# Fitting a minibinder to a MarR family regulator

The target is a MarR family winged helix-turn-helix transcriptional regulator from Streptomyces avermitilis. The site is a largely helical surface, where aromatic and aliphatic side chains lie among charged ones.

Target sequence: MPGGPGNRRIAGSWPGESCRWALATDLFAARIEAYELKPKHVGLMVVLDAGRASSQLEVAGVMGVAPSLVVALADHLEKLGAIRRVRDSIDRRRQLLTLTEHGRELLTACGKLAQSADTEFAADLTAAESAVLSGLLERLGARQGLPTAATDH

Starting sequence of the 67-residue minibinder: PFKYLLRIMHMDRAARELAEIAIRVLKGRASERDEEELYRIVREGDPEMRELARFLLRIIERRRRRR

Folding the sequences together gives this model.
């Protein structure tokens, strides 16, 4: 069934059916291309929006990626006007990454696209199962200081 | 609001892998490999990871009884 994900008729209860989580991720990645973003750019903006990390090294630690990747991601986001670099007033050798108002708008737009993909992905979870998943994700994210639903206002 | 996708994509590797397994468990699509990984986490994971892995294994058990 090429090109037809989410068919409501089950294709024969195939146990090897592709991971729909991977398809949701692909859809998200494709949709954010219109903003000149890749998923890891959005990840960097999420970390900055959470307010728990601001230097490139701190962000790399939270994201679990090499500092050189964070530099490249930040360079791209700066060209888009989504972040700006500010020297630390206490240690001028440090650069702090700050999400701009435009960056927050982009993150909101990306969030809506992710929510759309989440809805399609979670279509067959009950409300109880969704609550279990949300609680589990909250605990896992909290292990590394990621925001839970705390950025909801 | 960021329910699932963005939250998972920015977790560290260990947490992301467990979250992905959790999604498959809740959808009733956990593989034998997923189950093996949960047992490994129960043996070798940190206390929080072990607790969550045990929880997911109980869900797999419950779904088997319903089938």
């Amino acid at each position: 069934m090429p090109g037809g994900p989410g068919n409501r008729r089950i294709a024969g209860s195939w146990p090897g059916e592709s991971c729909r989580w991977a398809l949701a991720t692909d859809l998200f990645a494709a949709r954010i291309e219109a903003y000149e973003l890749k998923p890891k750019h959005v990840g960097l903006m999420v970390v900055l929006d959470a307010g728990r990390a601001s230097s490139q090294l701190e962000v790399a630690g939270v994201m679990g990626v090499a500092p050189s990747l964070v530099v490249a991601l930040a360079d791209h986001l700066e060209k888009l006007g989504a972040i700006r670099r500010v020297r630390d007033s206490i240690d001028r050798r440090r650069q702090l990454l700050t999400l701009t108002e435009h960056g927050r708008e982009l993150l909101t737009a990306c969030g809506k696209l992710a929510q759309s993909a989440d809805t399609e992905f979670a279509a067959d979870l009950t409300a109880a199962e969704s609550a279990v998943l949300s609680g589990l994700l909250e605990r896992l994210g909290a292990r590394q200081g990621l925001p839970t639903a705390a950025t909801d206002h | 609001p960021f329910k699932y996708l963005l939250r998972i994509m920015h977790m560290d590797r260990a947490a992301r892998e467990l979250a992905e397994i959790a999604i498959r468990v809740l959808k009733g699509r956990a593989s034998e490999r997923d189950e093996e990984e949960l047992y490994r986490i129960v043996r070798e994971g940190d206390p929080e990871m072990r607790e969550l892995a045990r929880f997911l294994l109980r869900i797999i058990e419950r779904r088997r009884r319903r089938r």

All structures and binding outcomes here are computed by a model, not measured.

At the start, binder helix 1 lies against the target's Trp21, Phe28, Asp118 and Leu137. Helix 2 reaches the target's Trp21, Phe121 and Leu133, while helix 4 meets its Leu136, Arg139 and Arg143. Each candidate makes replacements in the working design, the best binder so far, and is compared with it. Replacements carry forward only when a candidate becomes the working design.

## Helix 1 and the neighboring contacts

The first candidate has leucine in place of Tyr4 and phenylalanine in place of Leu5, and it ranks far lower. In helix 1, Tyr4 rests against the target's Leu133 and Leu137, and Leu5 against its Trp21 and Phe28. The altered binder cannot be placed reliably, so its new contacts are unknown and neither replacement can be blamed alone.

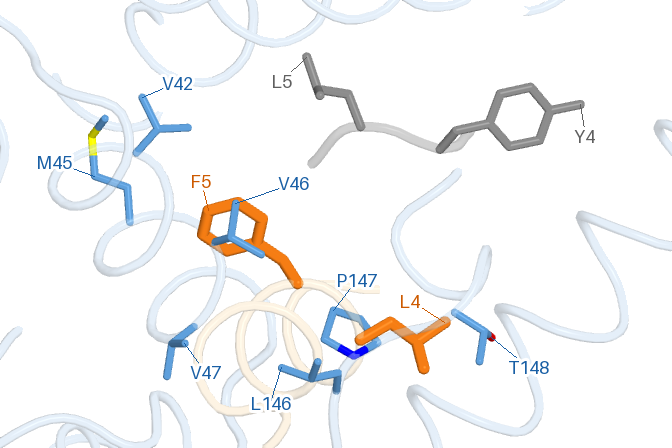
Leucine in place of Tyr4 and phenylalanine in place of Leu5 (old side chains gray, new ones orange), with target Val42, Val46 and Leu146 in blue. Only one of the repeated predictions is pictured each time, with dashes for its possible hydrogen bonds; the text counts only contacts that most of the models share.

With threonine in place of Asp12, tyrosine in place of Ala19 and serine in place of Glu51, the predicted effect is strongly negative. Loop residue Asp12 and helix 4's Glu51 form salt bridges with target Arg143 and Arg139, respectively, which neutral side chains cannot do. Ala19, in helix 2, only grazes the target's leucines. Lost charge and added bulk are both plausible causes, but no dependable pose emerges.

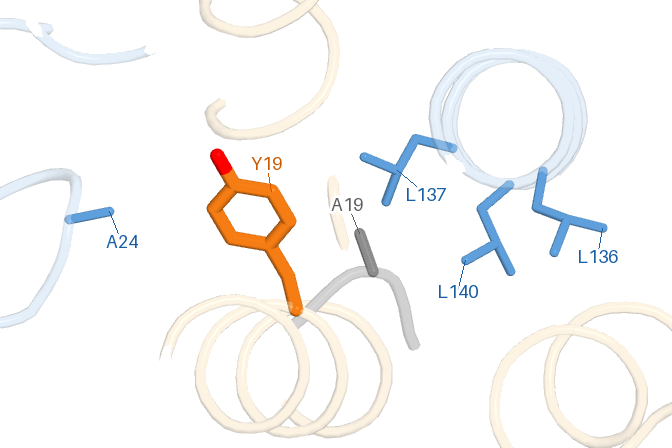
Tyrosine in place of Ala19, with target Leu136, Leu137 and Leu140.

Tryptophan in place of each of Ile8, Ala19 and Glu48, with glutamine in place of Lys27, is computed to be highly unfavorable. Ile8 of helix 1 sits against target Trp21 and Leu137, where a large ring may not fit. Lys27 and Glu48 also give up the charges that pair with target Asp124 and Arg139. The model finds no convincing arrangement for this complex.

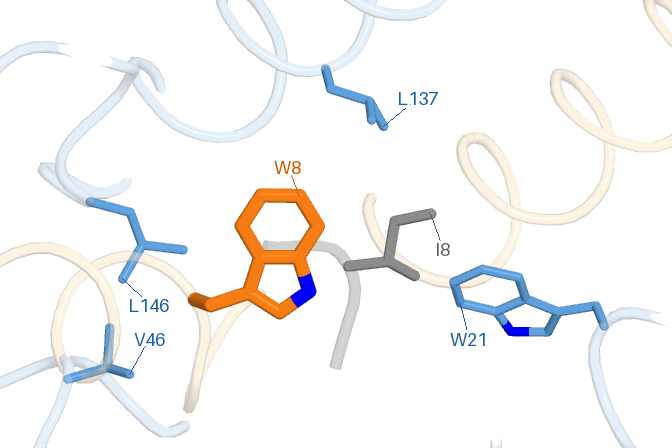
Tryptophan in place of Ile8, with target Trp21 and Leu137.

The next candidate carries phenylalanine in place of Leu5, isoleucine in place of Arg7, glutamine in place of Ala19 and glutamate in place of Arg29. It ranks lower, and it docks differently. Position 5 leaves the target's Trp21 patch for Gly43, and position 7 moves from target Leu137 to Gly141 and Leu146. Gln19 meets target Ala22, while Glu29, in a loop, has no lasting partner. Such a rearrangement says little about how each replacement would suit the original pose.

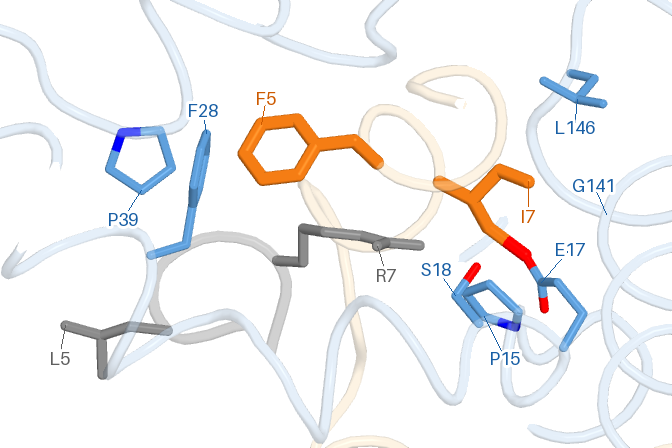
Phenylalanine in place of Leu5 and isoleucine in place of Arg7, with target Phe28, Gly141 and Leu146.

With methionine in place of His10, the binder is predicted to bind much more tightly. This residue at the end of helix 1 keeps its contacts with target Gly43 and Val46 and its backbone hydrogen bond to Gln144, and now also reaches target Leu146. A flexible, nonpolar chain probably suits these greasy neighbors better than a polar ring. Because the replacement comes alone, the gain can be assigned to it. This becomes the working design.

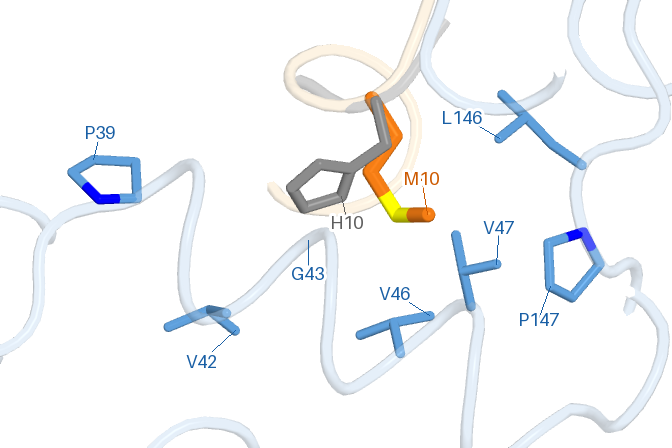
Methionine in place of His10, with target Gly43, Val46 and Leu146.

Serine in place of Pro1, together with phenylalanine in place of Leu5, is computed to be favorable. Position 1 only brushes target Gln115 either way. Phe5 retains the contacts with target Trp21, Ala24, Thr25 and Phe28 and adds Ala117, so its ring may fill this aromatic patch more fully. Its share of the gain is not isolated, and its earlier appearances show how much accompanying changes can matter. Both replacements carry forward.

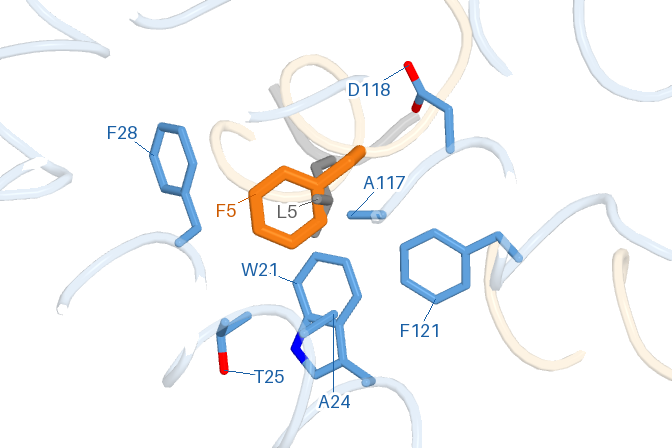
Phenylalanine in place of Leu5, with target Trp21, Phe28 and Ala117.

Asparagine in place of Met10 and valine in place of Met11 make the design far less likely to bind, by the model. Met10 lies against target Val46 and Leu146, and Met11, in the following loop, against target Leu137 and Leu140. Shorter side chains, one of them polar, may cover these surfaces poorly, though there is no reliable pose to confirm it.

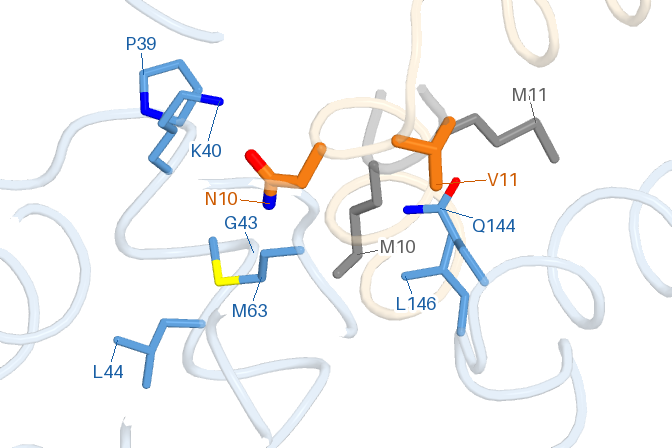
Asparagine in place of Met10 and valine in place of Met11, with target Gly43, Gln144 and Leu146.

Another candidate combines phenylalanine in place of Tyr4, leucine in place of Met11, valine in place of Glu48 and aspartate in place of Glu51. It ranks higher and becomes the working design. Without the hydroxyl, Phe4 loses a hydrogen bond to target Ser130 but rests against Phe121, Ser130 and Ser134 there, keeping its backbone bond to target Asp118. Leu11 holds target Leu140 and lets go of Leu137. In helix 4, Val48 still touches target Arg139 and Arg143 without a salt bridge, while Asp51 preserves its own bridge to Arg139. Better seating of the ring may outweigh the losses, but no single replacement can take the credit.

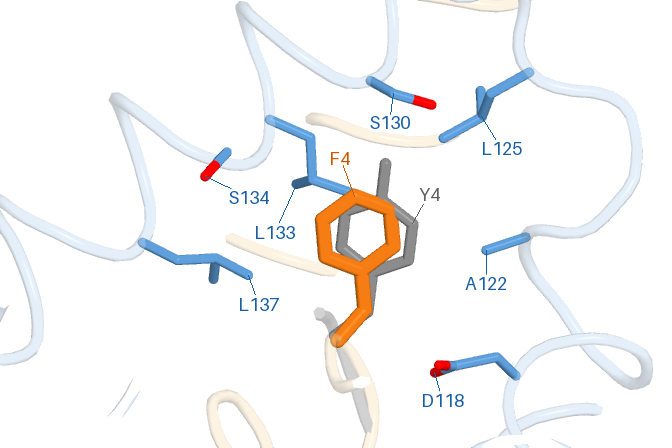
Phenylalanine in place of Tyr4, with target Ser130, Leu133, Ser134 and Leu137.

## Helix 2 and the target's aromatic patch

Aspartate in place of Glu20, phenylalanine in place of Lys27 and isoleucine in place of Leu56 have a large negative predicted effect. The pose shifts, with position 20 losing target Trp21 and position 56, in helix 4, losing target Leu136. Phe27 leans on target Arg20 and Phe121 but cannot reproduce lysine's salt bridges to target Glu17 and Asp124. Any of these losses could contribute.

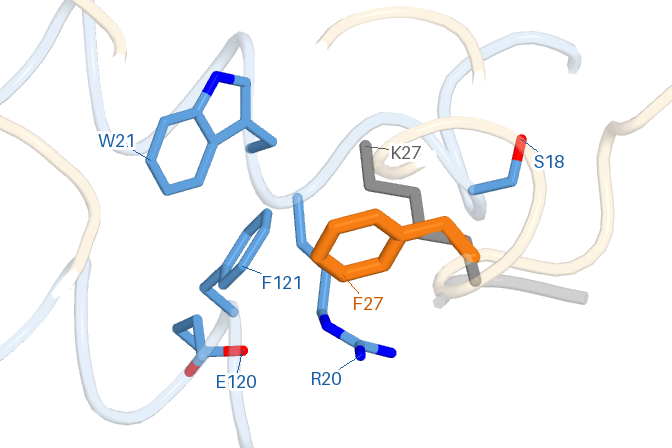
Phenylalanine in place of Lys27, with target Arg20, Trp21 and Phe121.

A candidate with lysine in place of Phe5 and methionine in place of Ile23 is predicted to bind far more weakly. The binder adopts a different pose, in which Lys5 has no stable partner and position 23 trades target Phe121 and Leu133 for the target's Leu23. The cost of burying a charge in the aromatic patch is a likely cause, although Met23 may share responsibility.

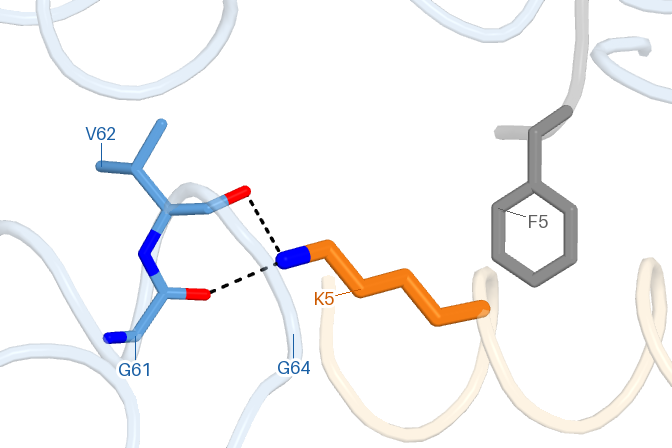
Lysine in place of Phe5, with target Gly61, Val62 and Gly64.

## The rim and its charged residues

Arginine in place of Glu32 and lysine in place of Arg63 leave the ranking about the same, so the working design stands. Position 32, in helix 3, makes no sustained target contact with either charge. Position 63, in helix 4, stays positive and only skims target Glu129.

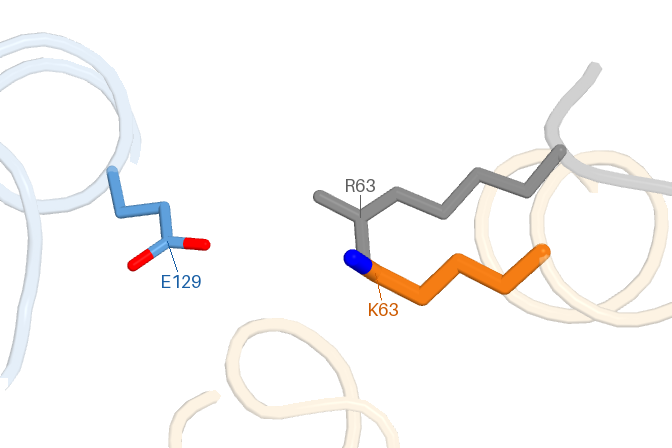
Lysine in place of Arg63, with target Glu129.

When glycine in place of Lys3 accompanies arginine in place of Glu32, the predicted effect is negligible, and neither is kept. Position 3, in the loop before helix 1, hardly meets target Asp118 with or without a side chain, and Arg32 again finds no partner.

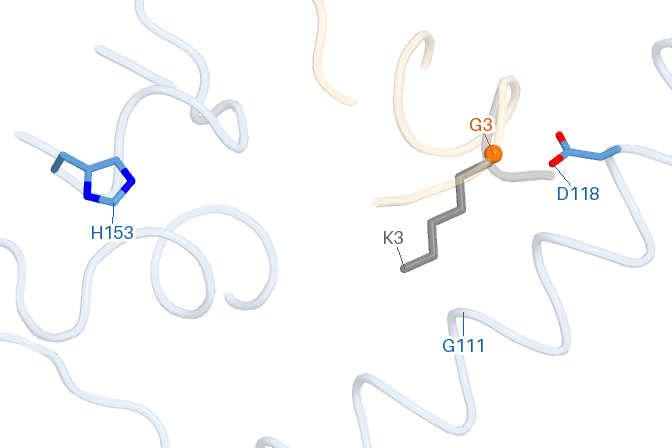
Glycine in place of Lys3, with target Gly111 and Asp118.

Alanine in place of Arg7, glutamine in place of Asp12 and tyrosine in place of Asp51 are together computed to be unfavorable. Ala7 still touches target Leu137 but loses arginine's hydrogen bonding to target Ser134. Gln12 keeps the backbone bond to target Gln144 while forfeiting the salt bridge to Arg143, and Tyr51 only grazes target Arg139. Each replacement removes a polar interaction, so the cost may be shared.

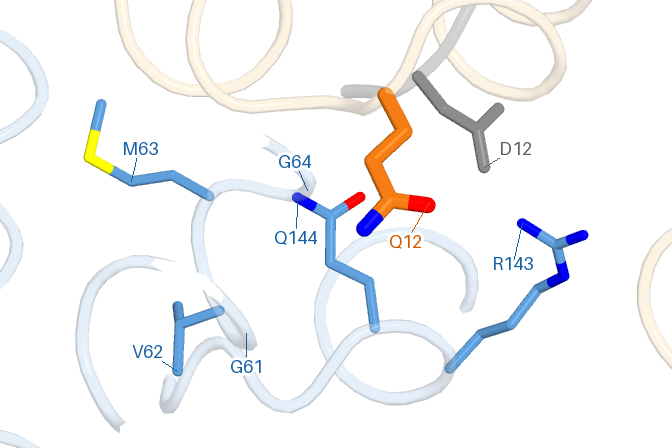
Glutamine in place of Asp12, with target Gly64, Arg143 and Gln144.

With glycine in place of Lys3 and glutamine in place of Arg67, the candidate ranks about level and is not adopted. Gly3 remains marginal to target Asp118, and the binder's terminal residue has no lasting contact in either form.

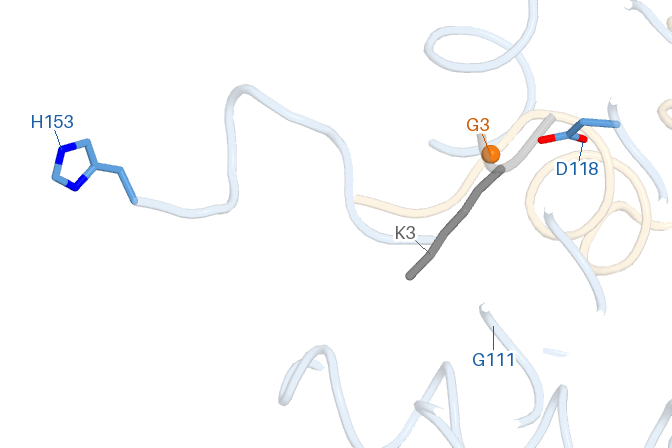
Glycine in place of Lys3, with target Asp118 and His153.

Leucine in place of Lys3 and alanine in place of Asp51 give a design predicted to bind more weakly. Leu3 makes as little contact as lysine does, whereas Ala51 loses the salt bridge to target Arg139. That loss is the likelier cause, although binder Lys27 also drops its hydrogen bond to the backbone of target Phe121.

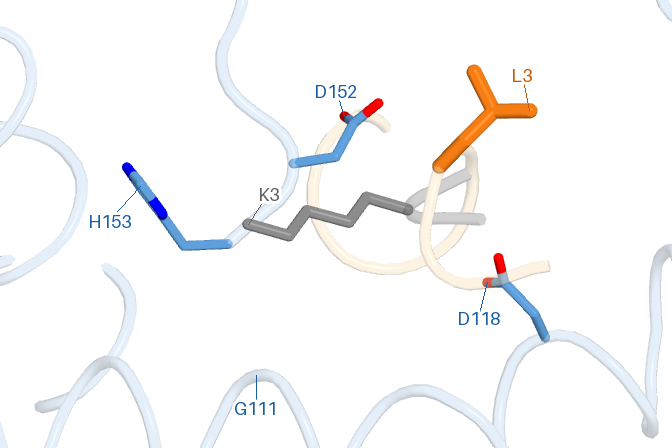
Leucine in place of Lys3, with target Asp118, Asp152 and His153.

For tryptophan in place of Lys3 and valine in place of Ala19, the predicted effect is negative. Both gain contact, Trp3 with target Gln115 and Val19 with target Leu137. Elsewhere, however, binder Phe5, Ala22 and Leu26 lose target Phe121, Leu136 and Glu129, respectively. Extra bulk at position 19 may push its neighbors away, which would fit the lower rank of every candidate that enlarges it, though none does so in isolation.

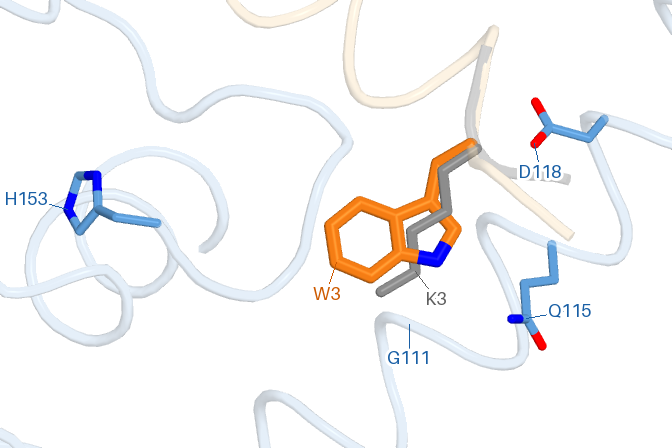
Tryptophan in place of Lys3, with target Gln115 and Asp118.

## Along the target's leucine-rich helix

Glycine in place of Lys3, leucine in place of Glu20 and methionine in place of Leu52 make the design more likely to bind, by the model, and all enter the working design. The partners at these positions stay the same: Leu20 meets target Trp21, and Met52 lies on target Leu136, Arg139 and Leu140. The contacts therefore do not explain the gain. Since Gly3 has appeared neutral, a nonpolar neighbor for the tryptophan or a more adaptable chain in helix 4 is the more plausible source.

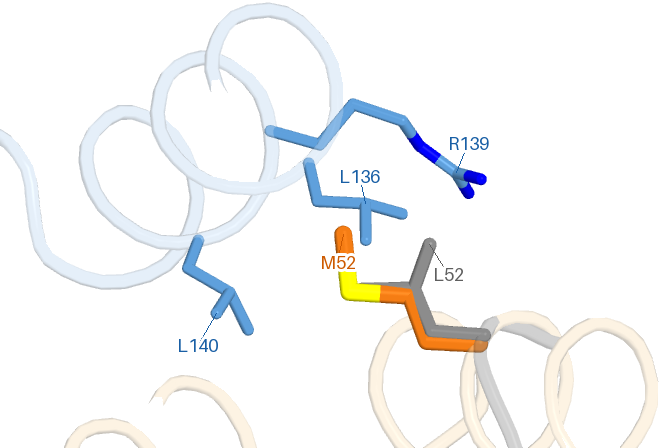
Methionine in place of Leu52, with target Leu136, Arg139 and Leu140.

Histidine in place of Leu26 is computed to be roughly neutral and is not retained. This helix 2 residue keeps target Glu129 but loses Val132 and Leu133. New contacts elsewhere, including a salt bridge from binder Arg63 to target Glu129, may compensate.

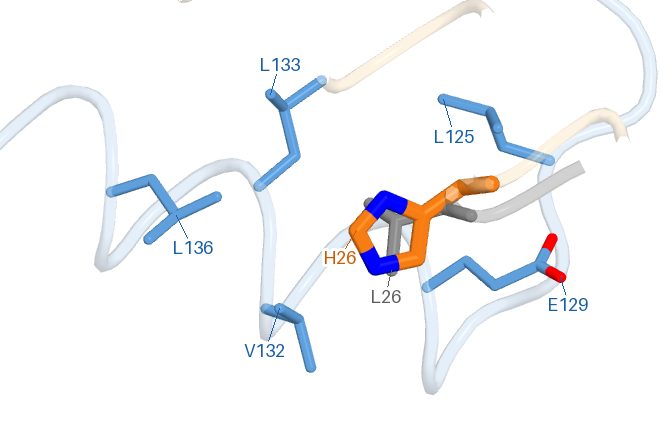
Histidine in place of Leu26, with target Glu129, Val132 and Leu133.

A candidate with leucine in place of Phe4, arginine in place of Met10 and leucine in place of Met52 ranks far lower. Leu4 touches target Phe121 and Leu133 but no longer reaches Ser130, Ser134 or Leu137. Arg10 loses target Gly43 and brings a charge beside Val46 and Leu146. Leu52 keeps methionine's partners, so the helix 1 replacements look more costly, though their effects cannot be separated.

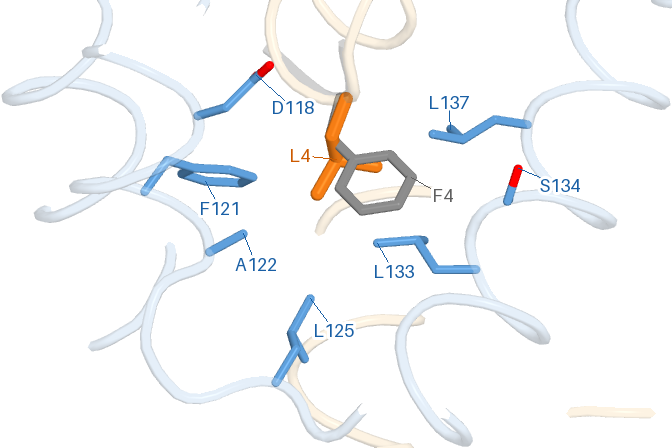
Leucine in place of Phe4, with target Phe121, Leu133 and Leu137.

## The whole interface

The best design overall is the working design that adds Gly3, Leu20 and Met52. It also carries Ser1, Phe4, Phe5, Met10, Leu11, Val48 and Asp51, and it ranks far higher than the start.

Final sequence: SFGFFLRIMMLDRAARELALIAIRVLKGRASERDEEELYRIVREGDPVMRDMARFLLRIIERRRRRR

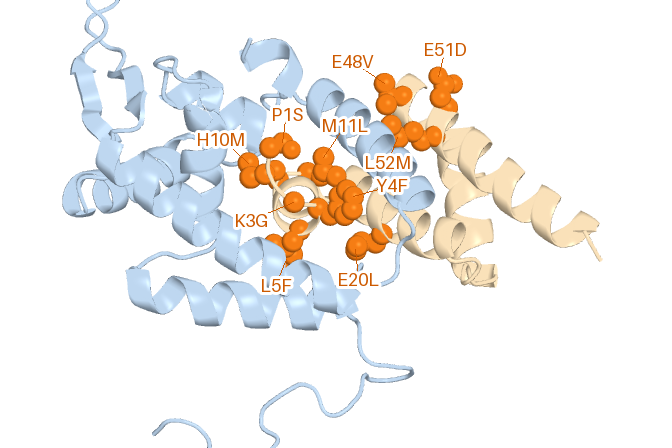
The final complex, with the target pale blue, the binder pale orange and side chains that differ from the start as orange spheres.

The predictions favor a hydrophobic face on binder helix 1. The clearest evidence is for methionine at position 10, against target Gly43, Val46 and Leu146. Phenylalanines at binder positions 4 and 5 cover the regions around target Leu133 and Trp21, supported by Ile8. Nonpolar side chains at binder positions 11, 20, 23 and 52 extend this surface, though the evidence for them comes from combined replacements.

Around that core, the model favors keeping polar partners: binder Asp12 and Asp51 opposite target Arg143 and Arg139, binder Lys27 opposite target Asp124, and binder Arg7 beside target Ser134. Glycine at position 3 and the replacements tried at 32, 63 and 67 make little difference. The predictions argue against polar or charged residues at position 10, lysine at 5, leucine at 4, added bulk at 8 or 19, and removing the charges at 12, 27 or 51.